Side-chain changes in an antibody Fv modelled against a Desulfosporosinus HTH cro/C1-type domain-containing protein

Target sequence: MSIGRIISMNIKFFRKSKRLTQEMLAEKVEVSSVYISYIERGSKVPSLELLERISNALGVNPALLLFQENDPKDLEIKKLVGTVSGLEKSTIQFINEMVIAFLNFKDPTHS

Starting Fv sequence: VH: QVQLQESGPGLVAPSQSLSITCTVSGFSLTSYAVNWVRQPPGKGLEWLGMIESSGSAEYNSALKSRLSISKDNSKSQVFLKMNSLHTDDTARYYCARDVFMIMGYWGQGTTVTVSS VL: DIVLTQSPASLSASVGETVTITCRASGNIGDGLAWYQQKQGKSPQLLVYYGDYLEDGVPSRFSGSGSGTQYSLKINSLQPDDFGSYYCQHFSTPPWTFGGGTKLEIK

The two are predicted to dock like this:
Amino acid sequence: MSIGRIISMNIKFFRKSKRLTQEMLAEKVEVSSVYISYIERGSKVPSLELLERISNALGVNPALLLFQENDPKDLEIKKLVGTVSGLEKSTIQFINEMVIAFLNFKDPTHS
Amino acid sequence: QVQLQESGPGLVAPSQSLSITCTVSGFSLTSYAVNWVRQPPGKGLEWLGMIESSGSAEYNSALKSRLSISKDNSKSQVFLKMNSLHTDDTARYYCARDVFMIMGYWGQGTTVTVSS
Amino acid sequence: DIVLTQSPASLSASVGETVTITCRASGNIGDGLAWYQQKQGKSPQLLVYYGDYLEDGVPSRFSGSGSGTQYSLKINSLQPDDFGSYYCQHFSTPPWTFGGGTKLEIK
């Protein structure tokens, strides 16, 4: 799969995850809604500058727009990042501590 | 460049085990998942299972008790094993590479006939 | 397990016609659907993925649509090369089941 297709699919995924229409995203990044439609269909590849603006509008690191899903778990990881990315730092730290505590309880021989 | 090729026994007796090898080139098994799919003569496609880049496997729930999927990353080989064969297991067996949960690259398939 | 119901099971059409094949899921699969073409004696070939993306080299007369539980593959202006079998497949949760297939035959 080409990098252009990967970008198209990830923009669509995170836009829908944030409950944004193509028009809303287009307004945030100051392009036409038709141009967002072309990007999401794979007809146009965004410049690196536009890709950065899109990532900021979606509230995700630009690297996530290049993320290739190779395994079923990769989709779940992407969903998890989307869920926690908008939370306060202290809340994310607490969630991580809960995950660590769960893992230690599940397999105490690795504590 | 990306290629998958299945190699199997051709003819197998009922109640025996089937072993098929998928040899891949042009990509690493440490970076891509591989699916197994079969097609009985004149019938549709049936997903059998997959092996993830990590080595974890998923199986068709109806066949799970008889299937085992494994791989050798260094040899670029994926293995399908099916126990307790029936004549209904006669099919063409394919391996296919997975990315974004889609199978864009398929092998030619290998025909396995289960018959006495 | 998600069950995919394709319809029709078979279809006869003439060159130049437009046909639509449907795939209905037993539960919501979002955009996690692909369409494959299989010509007799050949391996399946990916046509449409993630709901509506065309694979490279697939003619624009093919299009996918739908979301949730209802999906369609539309083939405009049928060509002789389009006759064969078509399968949908989902990728929402394992197992990655296929639809039963649609055989497209020349009238």

The site has two parts. One is a helical face of the target that presents R5, M9, K12, F13 and K16, with M1 and E40 nearby. The other is an acidic loop, Q68 to D71, leading into a helix that carries P72, L75, E76 and K79. In the starting design, VL covers the first part and VH mainly the second.

All structures and outcomes here are computed predictions, and none has been tested experimentally. Binder residues are labelled VH or VL and numbered sequentially along each chain, not by an antibody scheme; residues without a chain label belong to the target. Each round modifies the best design so far, called the template.

Round 1 combines VH E52T and VH E58Y in CDR-H2 with VH F100N in CDR-H3. VH E52 lies against P72 and the similarly charged D71, while VH E58 has no lasting contact. VH F100 touches M1, I6, M9, Q68 and E69, with a backbone hydrogen bond to E69. The variant is predicted to bind more strongly than the starting design and becomes the template.

VH T52 rests against D71, and VH Y58 hydrogen-bonds to D71 while covering it and P72. VH N100 gives up the hydrophobic contacts but adds a hydrogen bond to the E69 backbone. Elsewhere, VH S53 loses its bonds to D71, and the VL S92 backbone gains one to K79. Removing negative charge beside an acidic loop probably helps, though no single change can be credited.

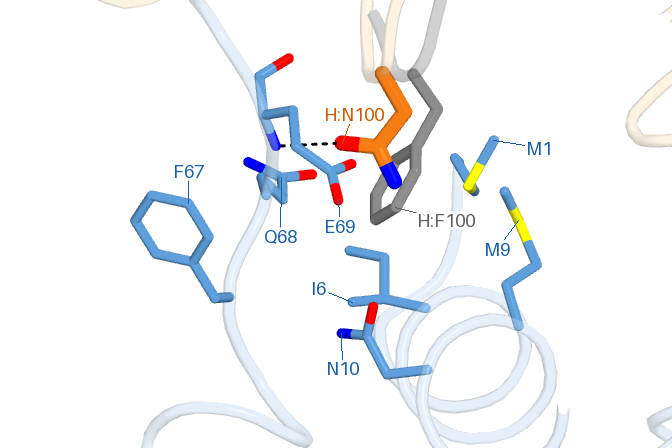
VH F100N beside target M1, I6, M9, Q68 and E69, with the old side chain gray, the new one orange and target residues blue. These views use one predicted model apiece and draw its polar contacts as dashes; only those that persist from model to model count as bonds in the text.

Round 2 pairs VH Y58N with VL Y50I in CDR-L2. The VH tyrosine bonds to D71 and covers P72, and the VL tyrosine lies against M9. For this binder, the pair is predicted to hinder binding severely, and the template stays. The variant has no reliable placement on the target, so its contacts cannot be read. Losing broad aromatic surfaces on both parts of the site is a plausible cause, but either change could dominate.

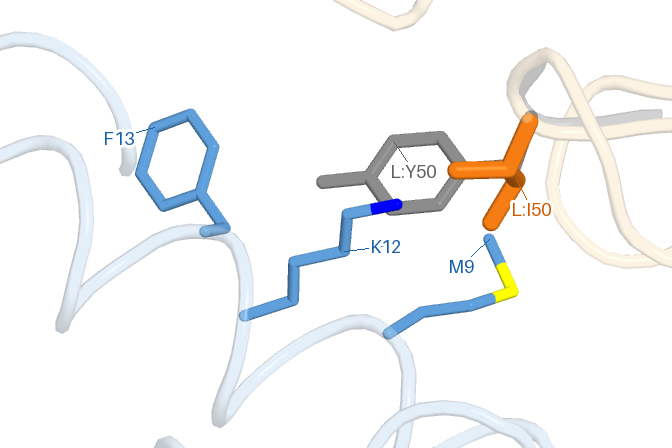
VL Y50I, overlaid on the template's pose, with target M9, K12 and F13.

Round 3 makes VL G32F in CDR-L1, where the glycine has no persistent contact with the target. The predicted effect on binding is favorable, and the change is carried forward. The new ring meets F13, L75 and K79, and VL S92 adds another hydrogen bond to K79. Because this change stands alone, the gain belongs to it. The ring probably fills a vacant, largely hydrophobic space between the two helices.

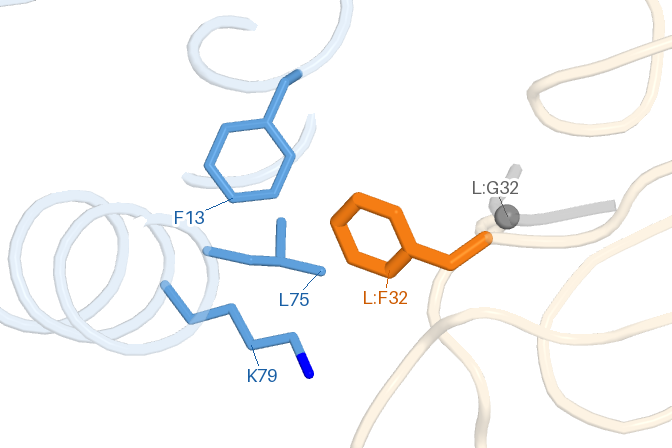
VL G32F with target F13, L75 and K79.

Round 4 combines VH Y58Q with VL L54Y in CDR-L2. VH Y58 bonds to D71 and touches P72, while VL L54 bonds to R5 through its backbone. In this variant, modelled binding is far weaker than in the template, which is kept. The pose is too uncertain to assign contacts. Rounds 2 and 4 both exchange VH Y58 for an amide, suggesting that hydrogen-bonding ability cannot replace the ring, although neither isolates that position.

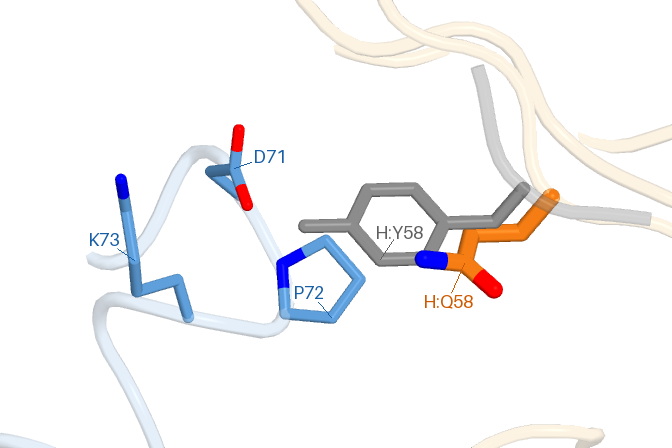
VH Y58Q with target D71, P72 and K73.

Round 5 makes VH S31T in CDR-H1 and VL Y49F in the framework. The serine only grazes N70, while the tyrosine touches M1 and M9 and hydrogen-bonds to R5. The pair is predicted to be roughly binding-neutral, and the template stays. VH T31 remains marginal. VL F49 lies against R5 and M9 without the hydrogen bond, and VL Y50 picks up F13. The tyrosine's hydroxyl therefore appears dispensable.

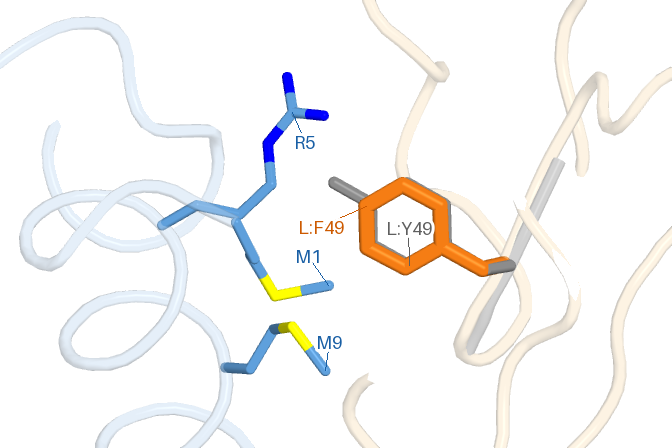
VL Y49F with target M1, R5 and M9.

Round 6 combines VH M101L in CDR-H3 with VL D31L in CDR-L1. The methionine runs along E69, N70, D71 and P72, and the aspartate forms a salt bridge with K16. The computed effect on binding is favorable, and both changes enter the template.

VH L101 leaves N70 and reaches L75, while VL L31 lies against F13, K12 and K16. VH N100 gains a further hydrogen bond to E69, and VL L54 loses its bond to R5. Added hydrophobic contact may explain the gain, since even lysine offers a nonpolar stem, but the two contributions are not separated.

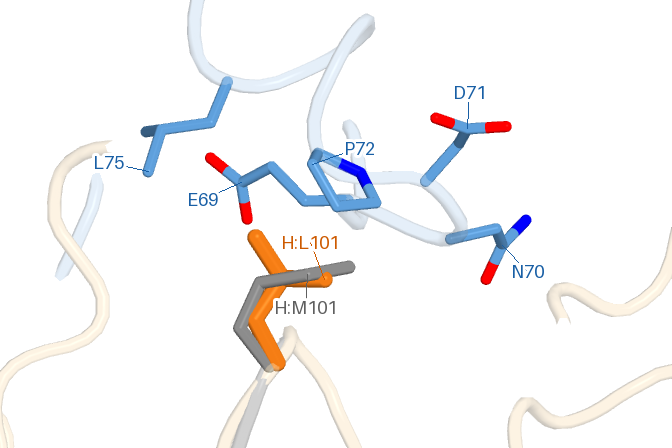
VH M101L with target E69, N70, D71, P72 and L75.

Round 7 makes VL F91Y and VL P94T in CDR-L3. The phenylalanine just brushes L75, and the proline sits against P72. The variant is predicted to hold the target more strongly than the template and replaces it. VL Y91 still only brushes L75, and VL T94 still meets P72, so the contacts do not explain the gain.

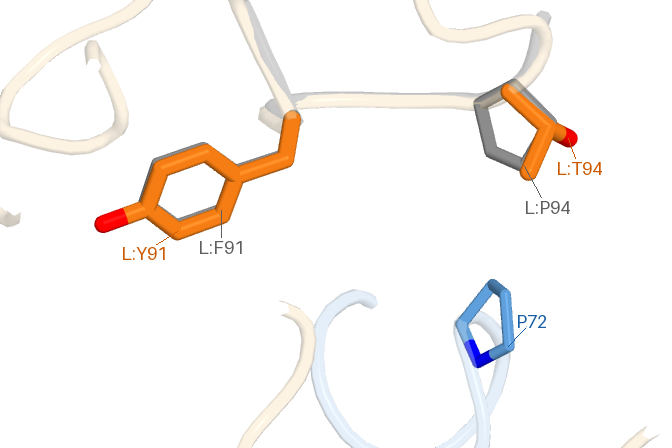
VL F91Y and VL P94T with target P72.

Round 8 makes VL G30N in CDR-L1, at a position with no regular target contact. The change is modelled as essentially binding-neutral and is not kept. The asparagine also finds no partner, which probably accounts for the result. Neighboring contacts shift without net effect: VL Y49 gains M9, for example, and VL L31 loses F13.

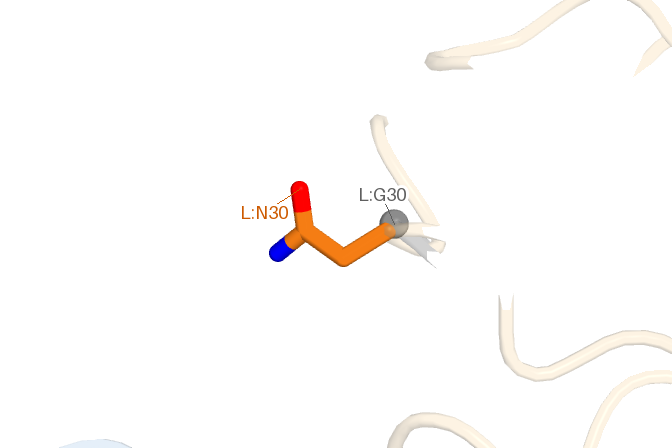
VL G30N, with no target residue close enough to be drawn.

Round 9 pairs VL L31E with VL S92N in CDR-L3. The leucine touches K12, F13 and K16, and the serine bonds to K79 through both backbone and side chain. No clear effect on binding is predicted, and the template stays. VL E31 forms salt bridges with K12 and K16 but leaves F13, while VL N92 reproduces the serine's bonds. Charge pairing seems to offset the lost hydrophobic contact without exceeding it.

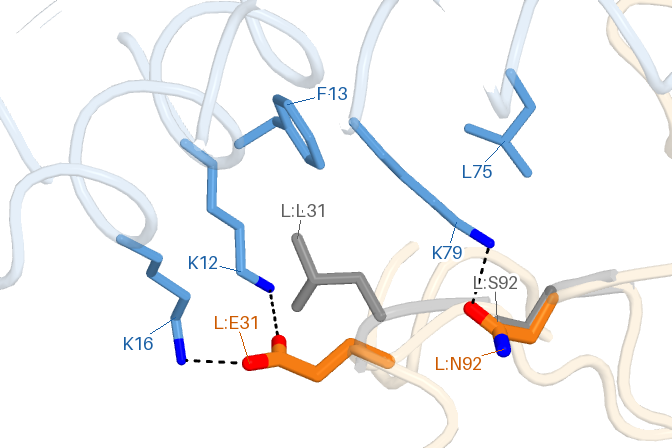
VL L31E and VL S92N with target K12, F13, K16, L75 and K79.

Round 10 combines VH S56D in CDR-H2 with VL G30N and VL S92N. VH S56 is at the fringe of D71, VL G30 has no partner, and VL S92 bonds to K79. Predicted binding is about as strong as in the template, which is retained. VL N30 remains unengaged, and VL N92 keeps the K79 bonds. VH D56 brings like charge near D71 at no evident cost, perhaps because it sits at the edge of the interface.

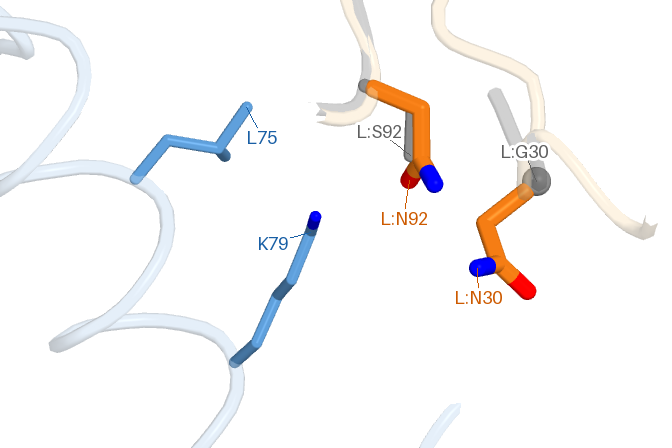
VL S92N and VL G30N with target L75 and K79.

Round 11 makes only VH S56D and VL S92N, replacing the serines that skim D71 and bond to K79, respectively. This pair is expected to be about neutral for binding and is not adopted. The aspartate again sits near D71, and the asparagine again holds K79. It is thus unlikely that VL G30N masked a benefit in round 10.

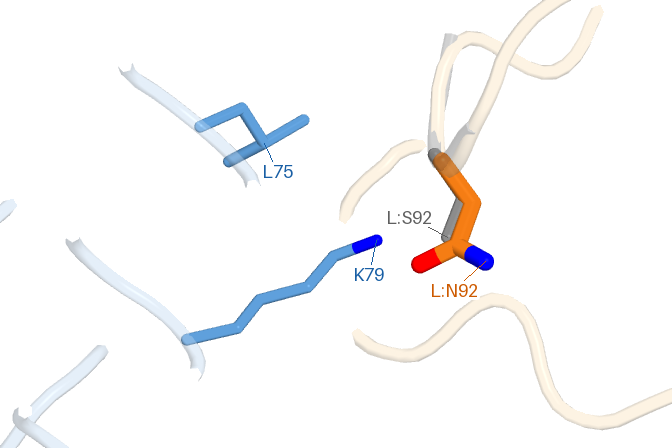
VL S92N with target L75 and K79.

Round 12 combines VH L101F, VL S92R and VL T94I. The leucine contacts E69, D71, P72 and L75, the serine bonds to K79, and the threonine touches P72. The predicted effect on binding is unfavorable, and the template stays.

VH F101 keeps the leucine's partners and adds N70, and VL I94 still meets P72. VL R92 retains only the backbone bond and sets a positive charge beside K79. VL F32 loses K79, and VH N100 loses M1. Repulsion at K79 is a likely contributor, though the bulkier ring or the isoleucine may also matter.

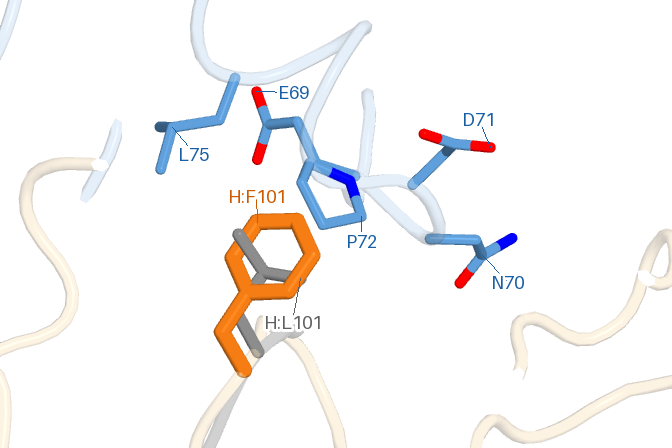
VH L101F with target E69, N70, D71, P72 and L75.

Round 13 makes VL L31E alone, replacing the leucine that lies on K12, F13 and K16. The variant is computed to bind about as strongly as the template and is not kept. This time the glutamate forms a salt bridge only with K16. Since the position accepts either an acid or a hydrophobe, the gain in round 6 may owe more to VH M101L, although that change is not tested alone.

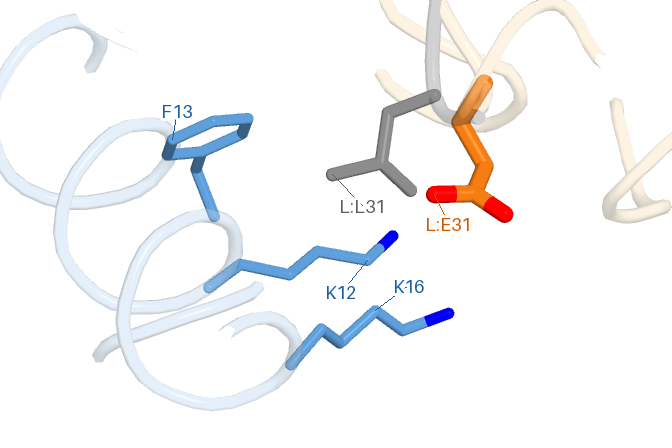
VL L31E with target K12, F13 and K16.

Round 14 makes VL S92N alone, at the serine bonded to K79. For this binder, the change is predicted to be close to binding-neutral, and the template stays. The asparagine preserves the bonds to K79, while VL F32 loses contact with that lysine and VL Y49 gains M9. Either small, neutral polar side chain appears to serve here.

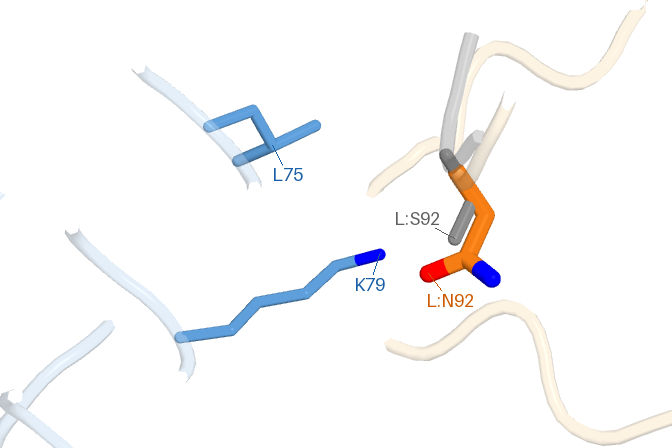
VL S92N with target L75 and K79.

Round 15 pairs VH S54P in CDR-H2 with VH L101D. The serine is only marginally in contact with D71, while the leucine lies against E69, D71, P72 and L75. The modelled effect on binding is strongly unfavorable, and the template stays.

VH P54 makes no lasting contact. VH D101 loses the leucine's packing and places a negative charge near E69, and VH N100 loses a hydrogen bond to that residue. An acid in this acidic, partly hydrophobic recess is the likelier cause, but the proline could also distort CDR-H2.

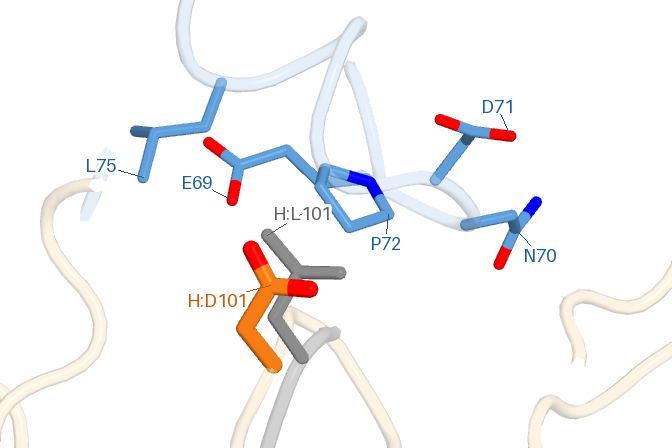
VH L101D with target E69, N70, D71, P72 and L75.

The best design overall is the template from round 7. It carries E52T, E58Y, F100N and M101L in VH, and D31L, G32F, F91Y and P94T in VL. Its interface is modelled with confidence, and its predicted binding is far stronger than that of the starting design.

Final Fv sequence: VH: QVQLQESGPGLVAPSQSLSITCTVSGFSLTSYAVNWVRQPPGKGLEWLGMITSSGSAYYNSALKSRLSISKDNSKSQVFLKMNSLHTDDTARYYCARDVNLIMGYWGQGTTVTVSS VL: DIVLTQSPASLSASVGETVTITCRASGNIGLFLAWYQQKQGKSPQLLVYYGDYLEDGVPSRFSGSGSGTQYSLKINSLQPDDFGSYYCQHYSTTPWTFGGGTKLEIK

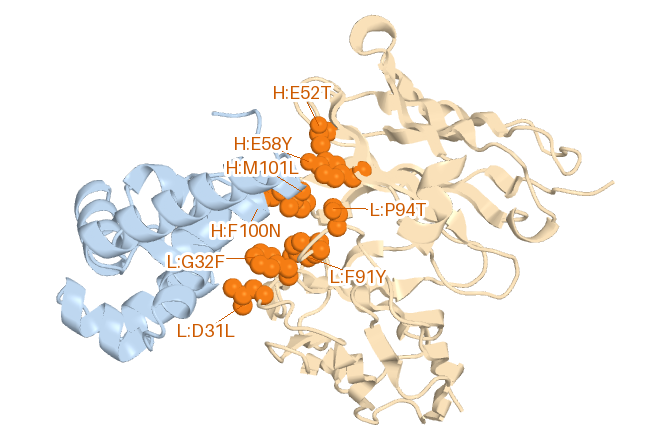
The whole final complex, with the target pale blue, the binder pale orange and side chains that differ from the start shown as orange spheres.

Along the target's acidic loop, the predictions favor uncharged side chains: threonine at VH 52, tyrosine at VH 58 to bond to D71 and cover P72, asparagine at VH 100 to bond to E69, and leucine at VH 101 to reach L75. These preferences all come from combined changes. The best-isolated gain is an aromatic ring at VL 32, set among F13, L75 and K79.

On the helical face, the modelled interface rests on aromatic residues at VL 49, 50 and 53 around R5 and M9, and on a salt bridge from VL D52 to K12. VL 31 takes leucine or glutamate, and VL 92 takes serine or asparagine to hold K79. VL Y91 and VL T94 are favored together, for reasons the contacts do not reveal.

The predictions argue against an acid at VH 101, a positive charge beside K79, and the loss of the ring at VH 58 or possibly VL 50, though each is seen only alongside other changes. The substitutions tried at the peripheral positions VH 31, VH 56 and VL 30 bring no predicted gain.